# Fitting a nanobody to a PIN domain surface

How can one binder cover exposed hydrophobic side chains while also accommodating the charged groups beside them? This site, on a PIN domain-containing protein from Streptomycetaceae, combines helices bearing leucine, isoleucine and tyrosine with strands bearing arginine and glutamate.

Target sequence: MIGGRILDTTALTAAARGSLYMQALLSIAHQRVIPLLVPTTALSDAYADLKTDAAHALSTIVQFPLLTVAPLDEADARGAGILRANVEGEASTTAGHVAYLAAARQWPVITGDPERLRALYPDIETEALP

Starting nanobody (VHH): QVQLVETGGGLVQPGGSLKLSCAASGSIPDFDGMGWYRQAPGKQRELVATMLSDGKTLSEDSVKGRFTISRDNAKNTVYLQMNSLKPEDTAVYYCNAMELDDRMIDYWGQGTQVTVSS

The two are predicted to dock like this:
């Protein structure tokens, strides 16, 4: 059975802005019954970056039946924090949350910035946006 | 091992038509999608149109009504019929096939140049 996928901020904003690639991915995920996980921190960052029309589209996407929004609870916050502490320089809470969920679930991350995530979790599997 | 070969590119005047073909050969898996990307000079590669394994087609708004994707199942070949071509359609067109197994695997052709100019 194919595992799920984690969508980071870049995947969410691309989808909200009408990326044809993301439309194809969501359709394939629906067909193949592939669960999607959205870290709540990535969702917050995506809404902050989007204009009104795209924000409405994002809200529709979040209602996708196989999509779950993952909160940053205490255990996830601890895991994300530890990953961020091991990186030279500054790493965002969102990047840490995404990387931690990827490590915990062993799921690939759909992302436009795989190098940022790899800095936090070197073994991370990513599927790069075009 | 999968090989994708594009044909049908060329030089055409505005308003003209071209038909691109992409034939898959080798050890062909069950693709989840097969379609076309394009890359214009100085721009990012973008997905233009794709046909998913269930027959659903997706295409960019800028090409809807002008470009049609189709498939010949017997030949493992997808086509892009491009009508009413405009100078902004000028790009290298790449065939792409997607396979979602334990991970996403993309297969790419070498690309074929489409130039729309008078």
């Amino acid at each position: 059975m194919i595992g799920g996928r984690i969508l980071d901020t870049t995947a969410l904003t691309a989808a909200a802005r009408g990326s044809l690639y993301m439309q194809a991915l969501l359709s394939i995920a629906h067909q193949r019954v592939i669960p999607l996980l959205v870290p709540t921190t990535a969702l917050s960052d995506a809404y902050a970056d989007l204009k009104t029309d795209a924000a409405h589209a994002l809200s529709t996407i979040v209602q996708f039946p196989l999509l779950t929004v993952a909160p940053l609870d205490e255990a996830d916050a601890r895991g994300a924090g530890i990953l961020r502490a091991n990186v030279e320089g500054e790493a965002s809470t969102t990047a840490g949350h995404v990387a931690y969920l990827a490590a915990a679930r062993q799921w690939p991350v759909i992302t436009g910035d795989p190098e940022r995530l790899r800095a936090l979790y070197p073994d991370i599997e990513t599927e790069a946006l075009p | 091992q999968v090989q994708l070969v594009e044909t049908g590119g060329g030089l055409v005047q505005p308003g003209g038509s071209l038909k691109l073909s992409c034939a898959a050969s080798g050890s062909i898996p069950d693709f989840d999608g097969m379609g076309w990307y394009r890359q214009a000079p100085g721009k990012q590669r973008e997905l233009v149109a794709t046909m998913l394994s269930d027959g659903k087609t997706l295409s960019e708004d800028s090409v809807k009504g002008r470009f049609t994707i189709s498939r010949d199942n017997a030949k493992n070949t997808v086509y892009l019929q491009m009508n009413s071509l405009k100078p902004e359609d000028t790009a290298v067109y790449y065939c792409n096939a997607m396979e979602l197994d334990d991970r996403m695997i993309d297969y790419w052709g070498q690309g074929t140049q489409v130039t729309v100019s008078s």

Nothing here is measured experimentally: structures and binding effects alike are computed predictions. Numbering runs sequentially along each chain, without an antibody scheme. Residues belong to the binder unless marked as the target's. Each variant is made from, and compared with, the baseline, meaning the best design so far.

## 1. L100W

Problem: How should L100W, in CDR3, rank against the baseline?

Solution: Above it in predicted binding, so it becomes the baseline. Leucine rests against target I28 and I34. Tryptophan keeps those contacts and a backbone hydrogen bond to target R32, reaches target R5, L25, A29 and I110, and hydrogen-bonds to target E127. Its broad ring probably fills the space better while offering a polar NH.

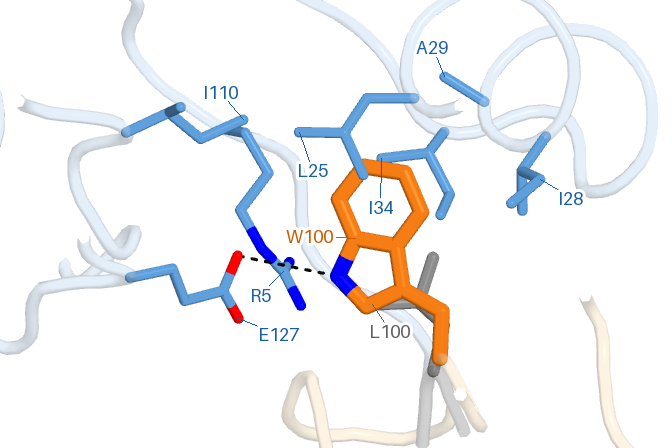
L100W with target R5, L25, I28, A29, I34, I110 and E127 (old side chain gray, new orange, target blue). In every panel, a dashed line is a polar contact in that particular model; a bond that most other predictions lack is treated as absent in the text.

## 2. K56N and D102W

Problem: Do K56N in CDR2 and D102W in CDR3 cost any binding?

Solution: Yes, predicted binding falls, and the baseline stands. The shorter N56 loses lysine's hydrogen bond to target S27. W102 gives up a backbone hydrogen bond to target R5 and only grazes target I2 and R5. Either mutation could be responsible.

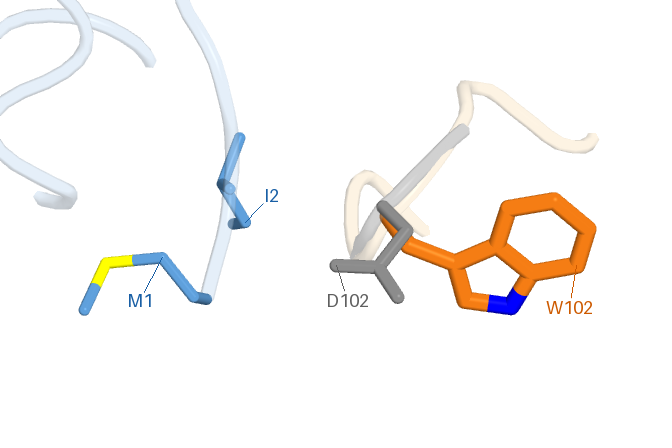
D102W with target M1 and I2.

## 3. T50S

Problem: Does binding survive T50S, in CDR2, intact?

Solution: No, it is predicted to weaken greatly, so T50 stays. Threonine only brushes target A24, yet the serine variant cannot be placed reliably on the target. The missing methyl group might support the binder's own shape, but the contacts do not explain the result.

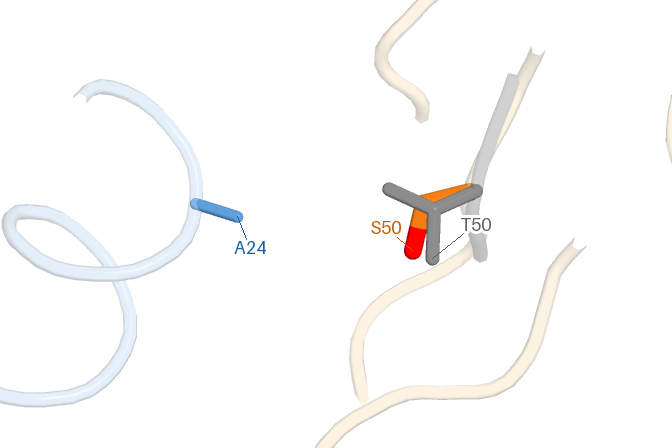
T50S with target A24.

## 4. D106Q

Problem: Does the nanobody bind better with D106Q in CDR3?

Solution: No, worse by prediction, so D106 stays. Aspartate has no lasting target contact, and glutamine only skims target Y21. Elsewhere, W100 trades packing against target I110 for target R32, and M104 loses packing against target E127, suggesting an indirect effect on the loop.

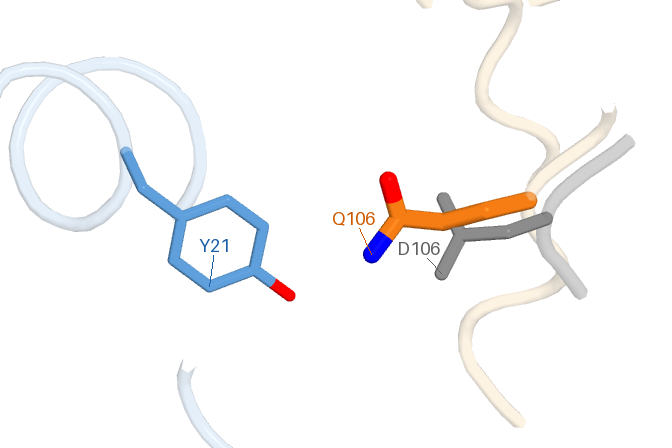
D106Q with target Y21.

## 5. M104R

Problem: Weaker or stronger: the binder with M104R in CDR3?

Solution: Stronger, as modelled, and the mutation is kept. Methionine lies against target L25 and E127. Arginine leaves target L25, retains the packing and backbone hydrogen bond with target E127, and adds hydrogen bonds to target Y21 and the backbone of target A128. A long, positive hydrogen-bond donor plausibly suits this acidic edge. Framework Y37 and L47 also gain contact with target P130 and Y21, respectively.

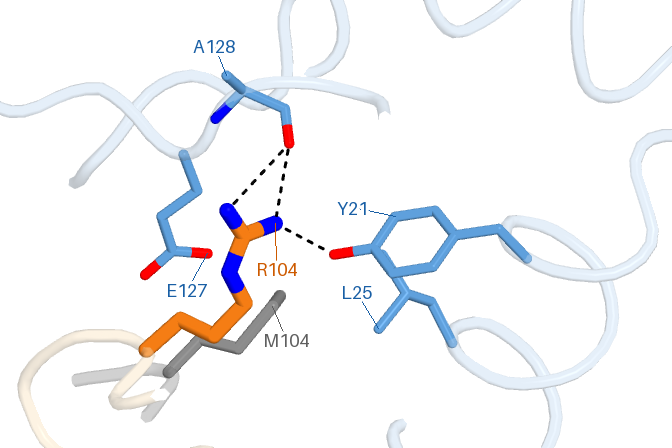
M104R with target Y21, L25, E127 and A128.

## 6. D102Y and R104L

Problem: Would you estimate that D102Y with R104L strengthens, weakens or preserves binding?

Solution: The pair weakens it greatly, by the computed estimate, and is dropped. Leucine contacts target L25 and E127 but cannot make arginine's side-chain hydrogen bonds to target Y21 and A128. Position 102 remains peripheral. The lost bonds are a plausible cause, although neither mutation is tested alone.

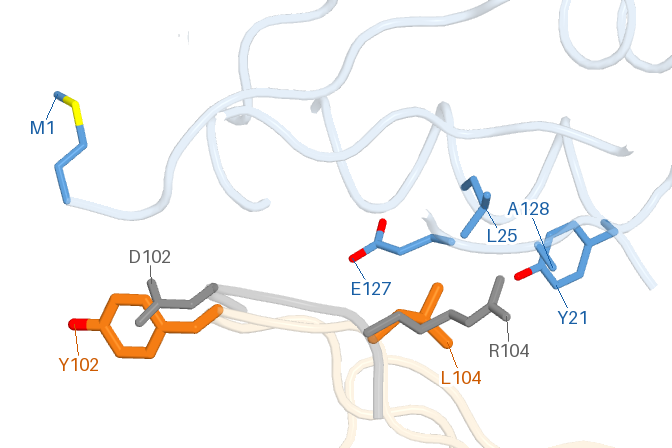
R104L and D102Y with target M1, Y21, L25, E127 and A128.

## 7. R104Y

Problem: Where does R104Y rank against the baseline?

Solution: Below it in predicted binding, so arginine stays. Tyrosine settles against target Y21, L25 and E127, but the hydrogen bonds to target Y21 and A128 disappear. Ring packing apparently cannot replace them, even with a new salt bridge from D101 to target R32.

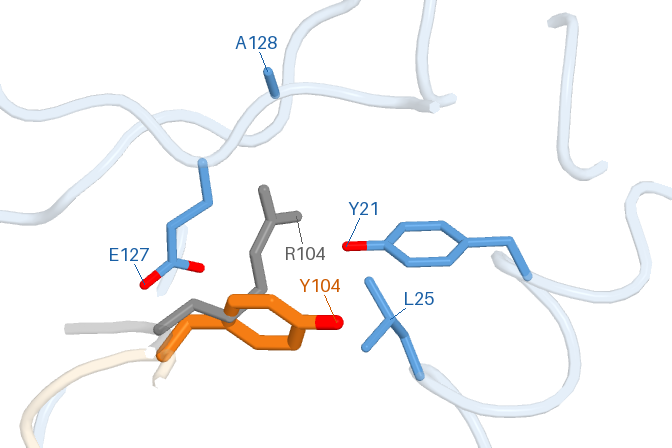
R104Y with target Y21, L25, E127 and A128.

## 8. R103N and R104D

Problem: Is there a binding cost to R103N with R104D in CDR3?

Solution: Yes, a large predicted one, and neither is kept. N103 loses arginine's faint contacts with target R5 and E127. D104 forms a salt bridge with target R5, but forfeits R104's hydrogen bonds and puts negative charge beside target E127. Repulsion may contribute, though the mutations' effects are not separated.

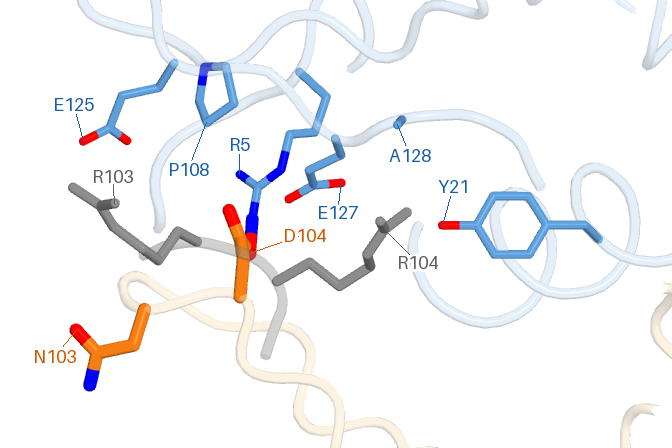
R104D and R103N with target R5, Y21, P108, E125, E127 and A128.

## 9. D54E

Problem: Does binding come through D54E, in CDR2, intact?

Solution: Yes, it is predicted to be about the same, and the baseline stands. Either acid rests against target Q31, so extra length seems to add little. A salt bridge appears between D101 and target R32 without evident benefit.

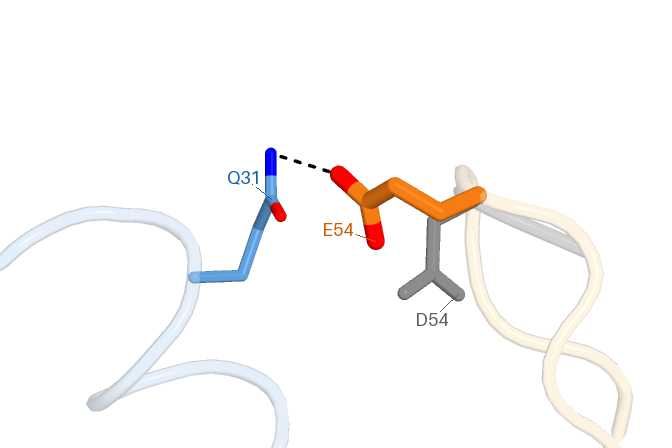
D54E with target Q31.

## 10. D54E and D102A

Problem: Is binding better with D54E and D102A together?

Solution: No, about the same by prediction, so neither is adopted. E54 still meets target Q31, while A102, like aspartate, only brushes target R5 and P108. Since D54E alone is neutral, the carboxylate at 102 appears dispensable.

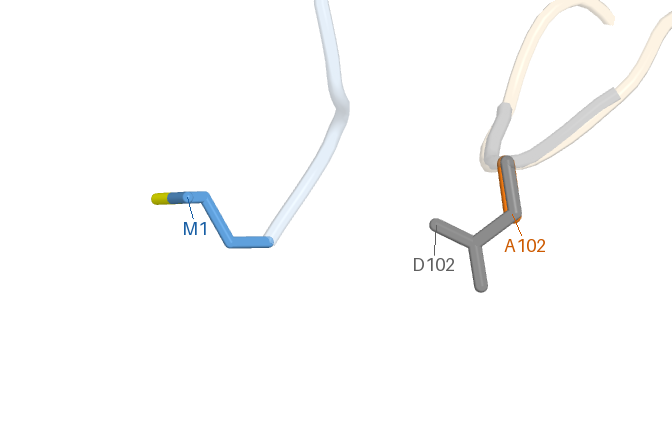
D102A with target M1.

## 11. L58F and D102E

Problem: Weaker or stronger: the binder with L58F, in CDR2, and D102E?

Solution: Neither, as modelled, and the baseline is unchanged. Phenylalanine keeps leucine's contacts with target L20, Q23 and A24 and adds target S27, which loses its hydrogen bond with binder K56. These changes may offset each other. E102 stays at the fringe.

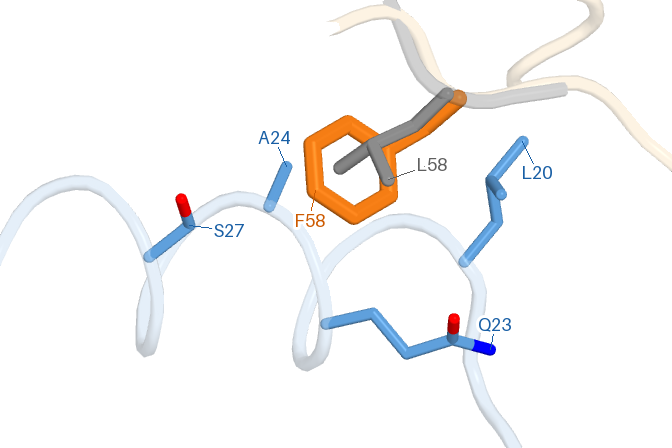
L58F with target L20, Q23, A24 and S27.

## 12. L52M and R103N

Problem: What is your best estimate of binding with L52M, in CDR2, and R103N?

Solution: Weaker, by computation, so both are dropped. Methionine extends leucine's contact with target I28 to target A24 and S27, while position 103 makes only glancing contacts before and after. These contacts leave the decline unexplained: touching more residues need not help.

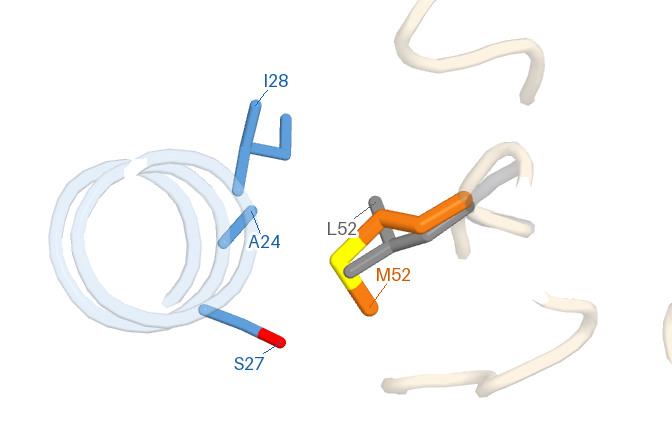
L52M with target A24, S27 and I28.

## 13. L52I and D54E

Problem: How should L52I with D54E be ranked?

Solution: Below the baseline in predicted binding, so neither is kept. Isoleucine still meets target I28, but position 54 loses contact with target Q31. Because D54E alone is neutral, suspicion falls on L52I or the combination. Branching nearer the backbone may disturb CDR2.

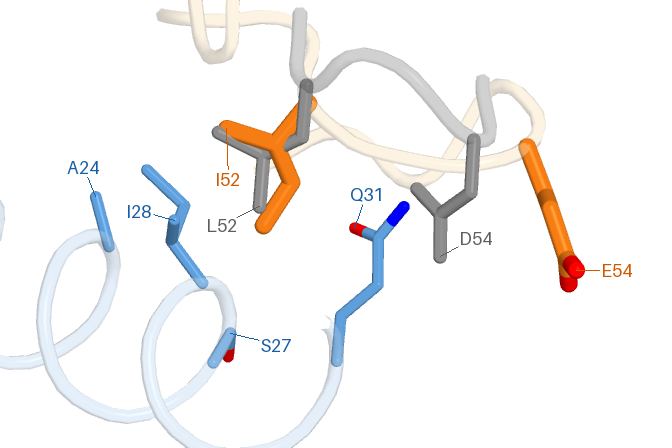
L52I and D54E with target A24, S27, I28 and Q31.

## 14. G33M and D101G

Problem: Do G33M in CDR1 and D101G in CDR3 cost any binding?

Solution: No, predicted binding improves, and both join the baseline. G33 has no steady contact, whereas methionine reaches target Y21 and I28. G101 preserves the backbone hydrogen bond to target R5, which needs no side chain. Added hydrophobic coverage is a plausible reason, but glycine might also ease the loop's fit, and neither change is isolated.

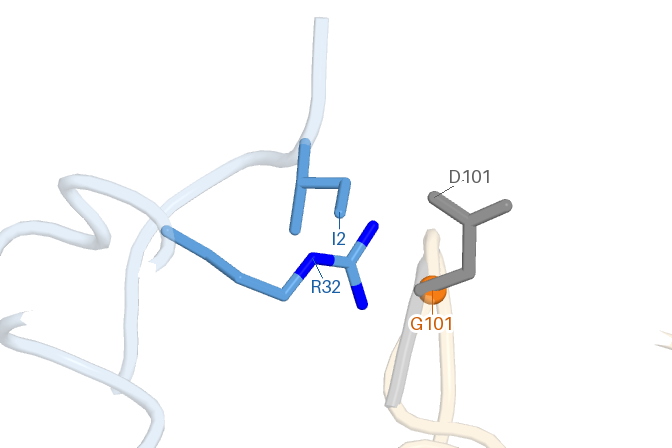
D101G with target I2 and R32.

## 15. L52F and L58W

Problem: Does binding survive L52F with L58W intact?

Solution: No, it is predicted to weaken sharply, and the leucines stay. The binder shifts: position 52 moves from target I28 to target Y21 and A24, and position 58 from target L20, Q23 and A24 to target Y21 and P130. M33 also loses target I28. Together, the rings may be too bulky for the original fit.

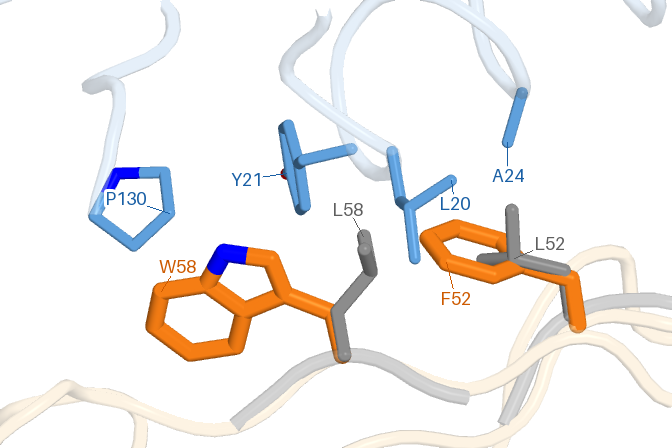
L58W and L52F with target L20, Y21, A24 and P130, the old binder laid onto the new pose.

## 16. D32Q

Problem: Does the nanobody bind better with D32Q in CDR1?

Solution: No, about the same as modelled, so D32 stays. Glutamine still lies against target I28 and R32 but loses the salt bridge to the latter, and W100 loses its backbone hydrogen bond there. That charge pair therefore seems inessential.

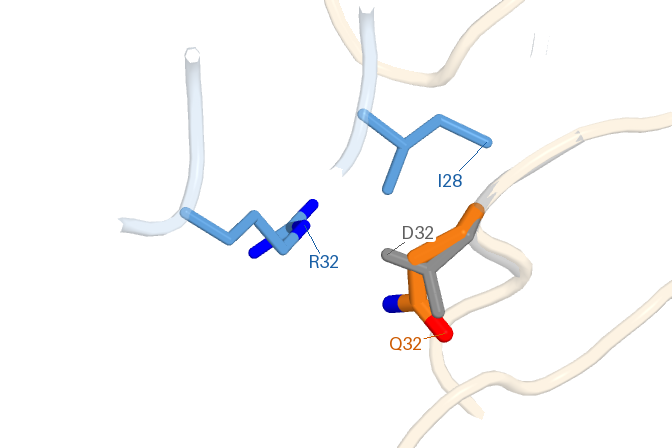
D32Q with target I28 and R32.

## The resulting design

The best design is variant 14, carrying G33M, L100W, D101G and M104R. Its predicted binding is far better than the start's, and its interface is modelled with confidence.

Final sequence: QVQLVETGGGLVQPGGSLKLSCAASGSIPDFDMMGWYRQAPGKQRELVATMLSDGKTLSEDSVKGRFTISRDNAKNTVYLQMNSLKPEDTAVYYCNAMEWGDRRIDYWGQGTQVTVSS

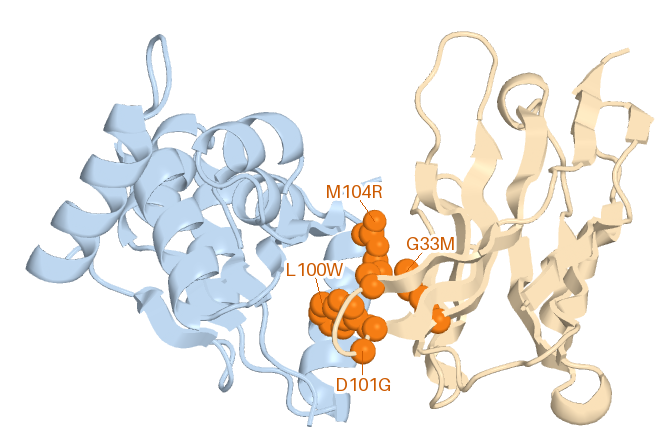
The final complex, with the target pale blue, the binder pale orange and side chains that differ from the start as orange spheres.

## What this target wants

The predictions favor tryptophan at 100, covering the hydrophobic patch around target L25, I28 and I34, and arginine at 104, donating hydrogen bonds to target Y21 and A128 beside the acidic target E127. Methionine at 33 and glycine at 101 are favored as a pair. Leucines at 47, 52 and 58 cover the target's helical face, while 32, 54 and 102 tolerate modest changes.

The predictions argue for keeping T50 and D106 despite their sparse contacts. They disfavor variants that replace L52, especially with large rings at both 52 and 58, and those that exchange R104 for a hydrophobic, aromatic or acidic side chain.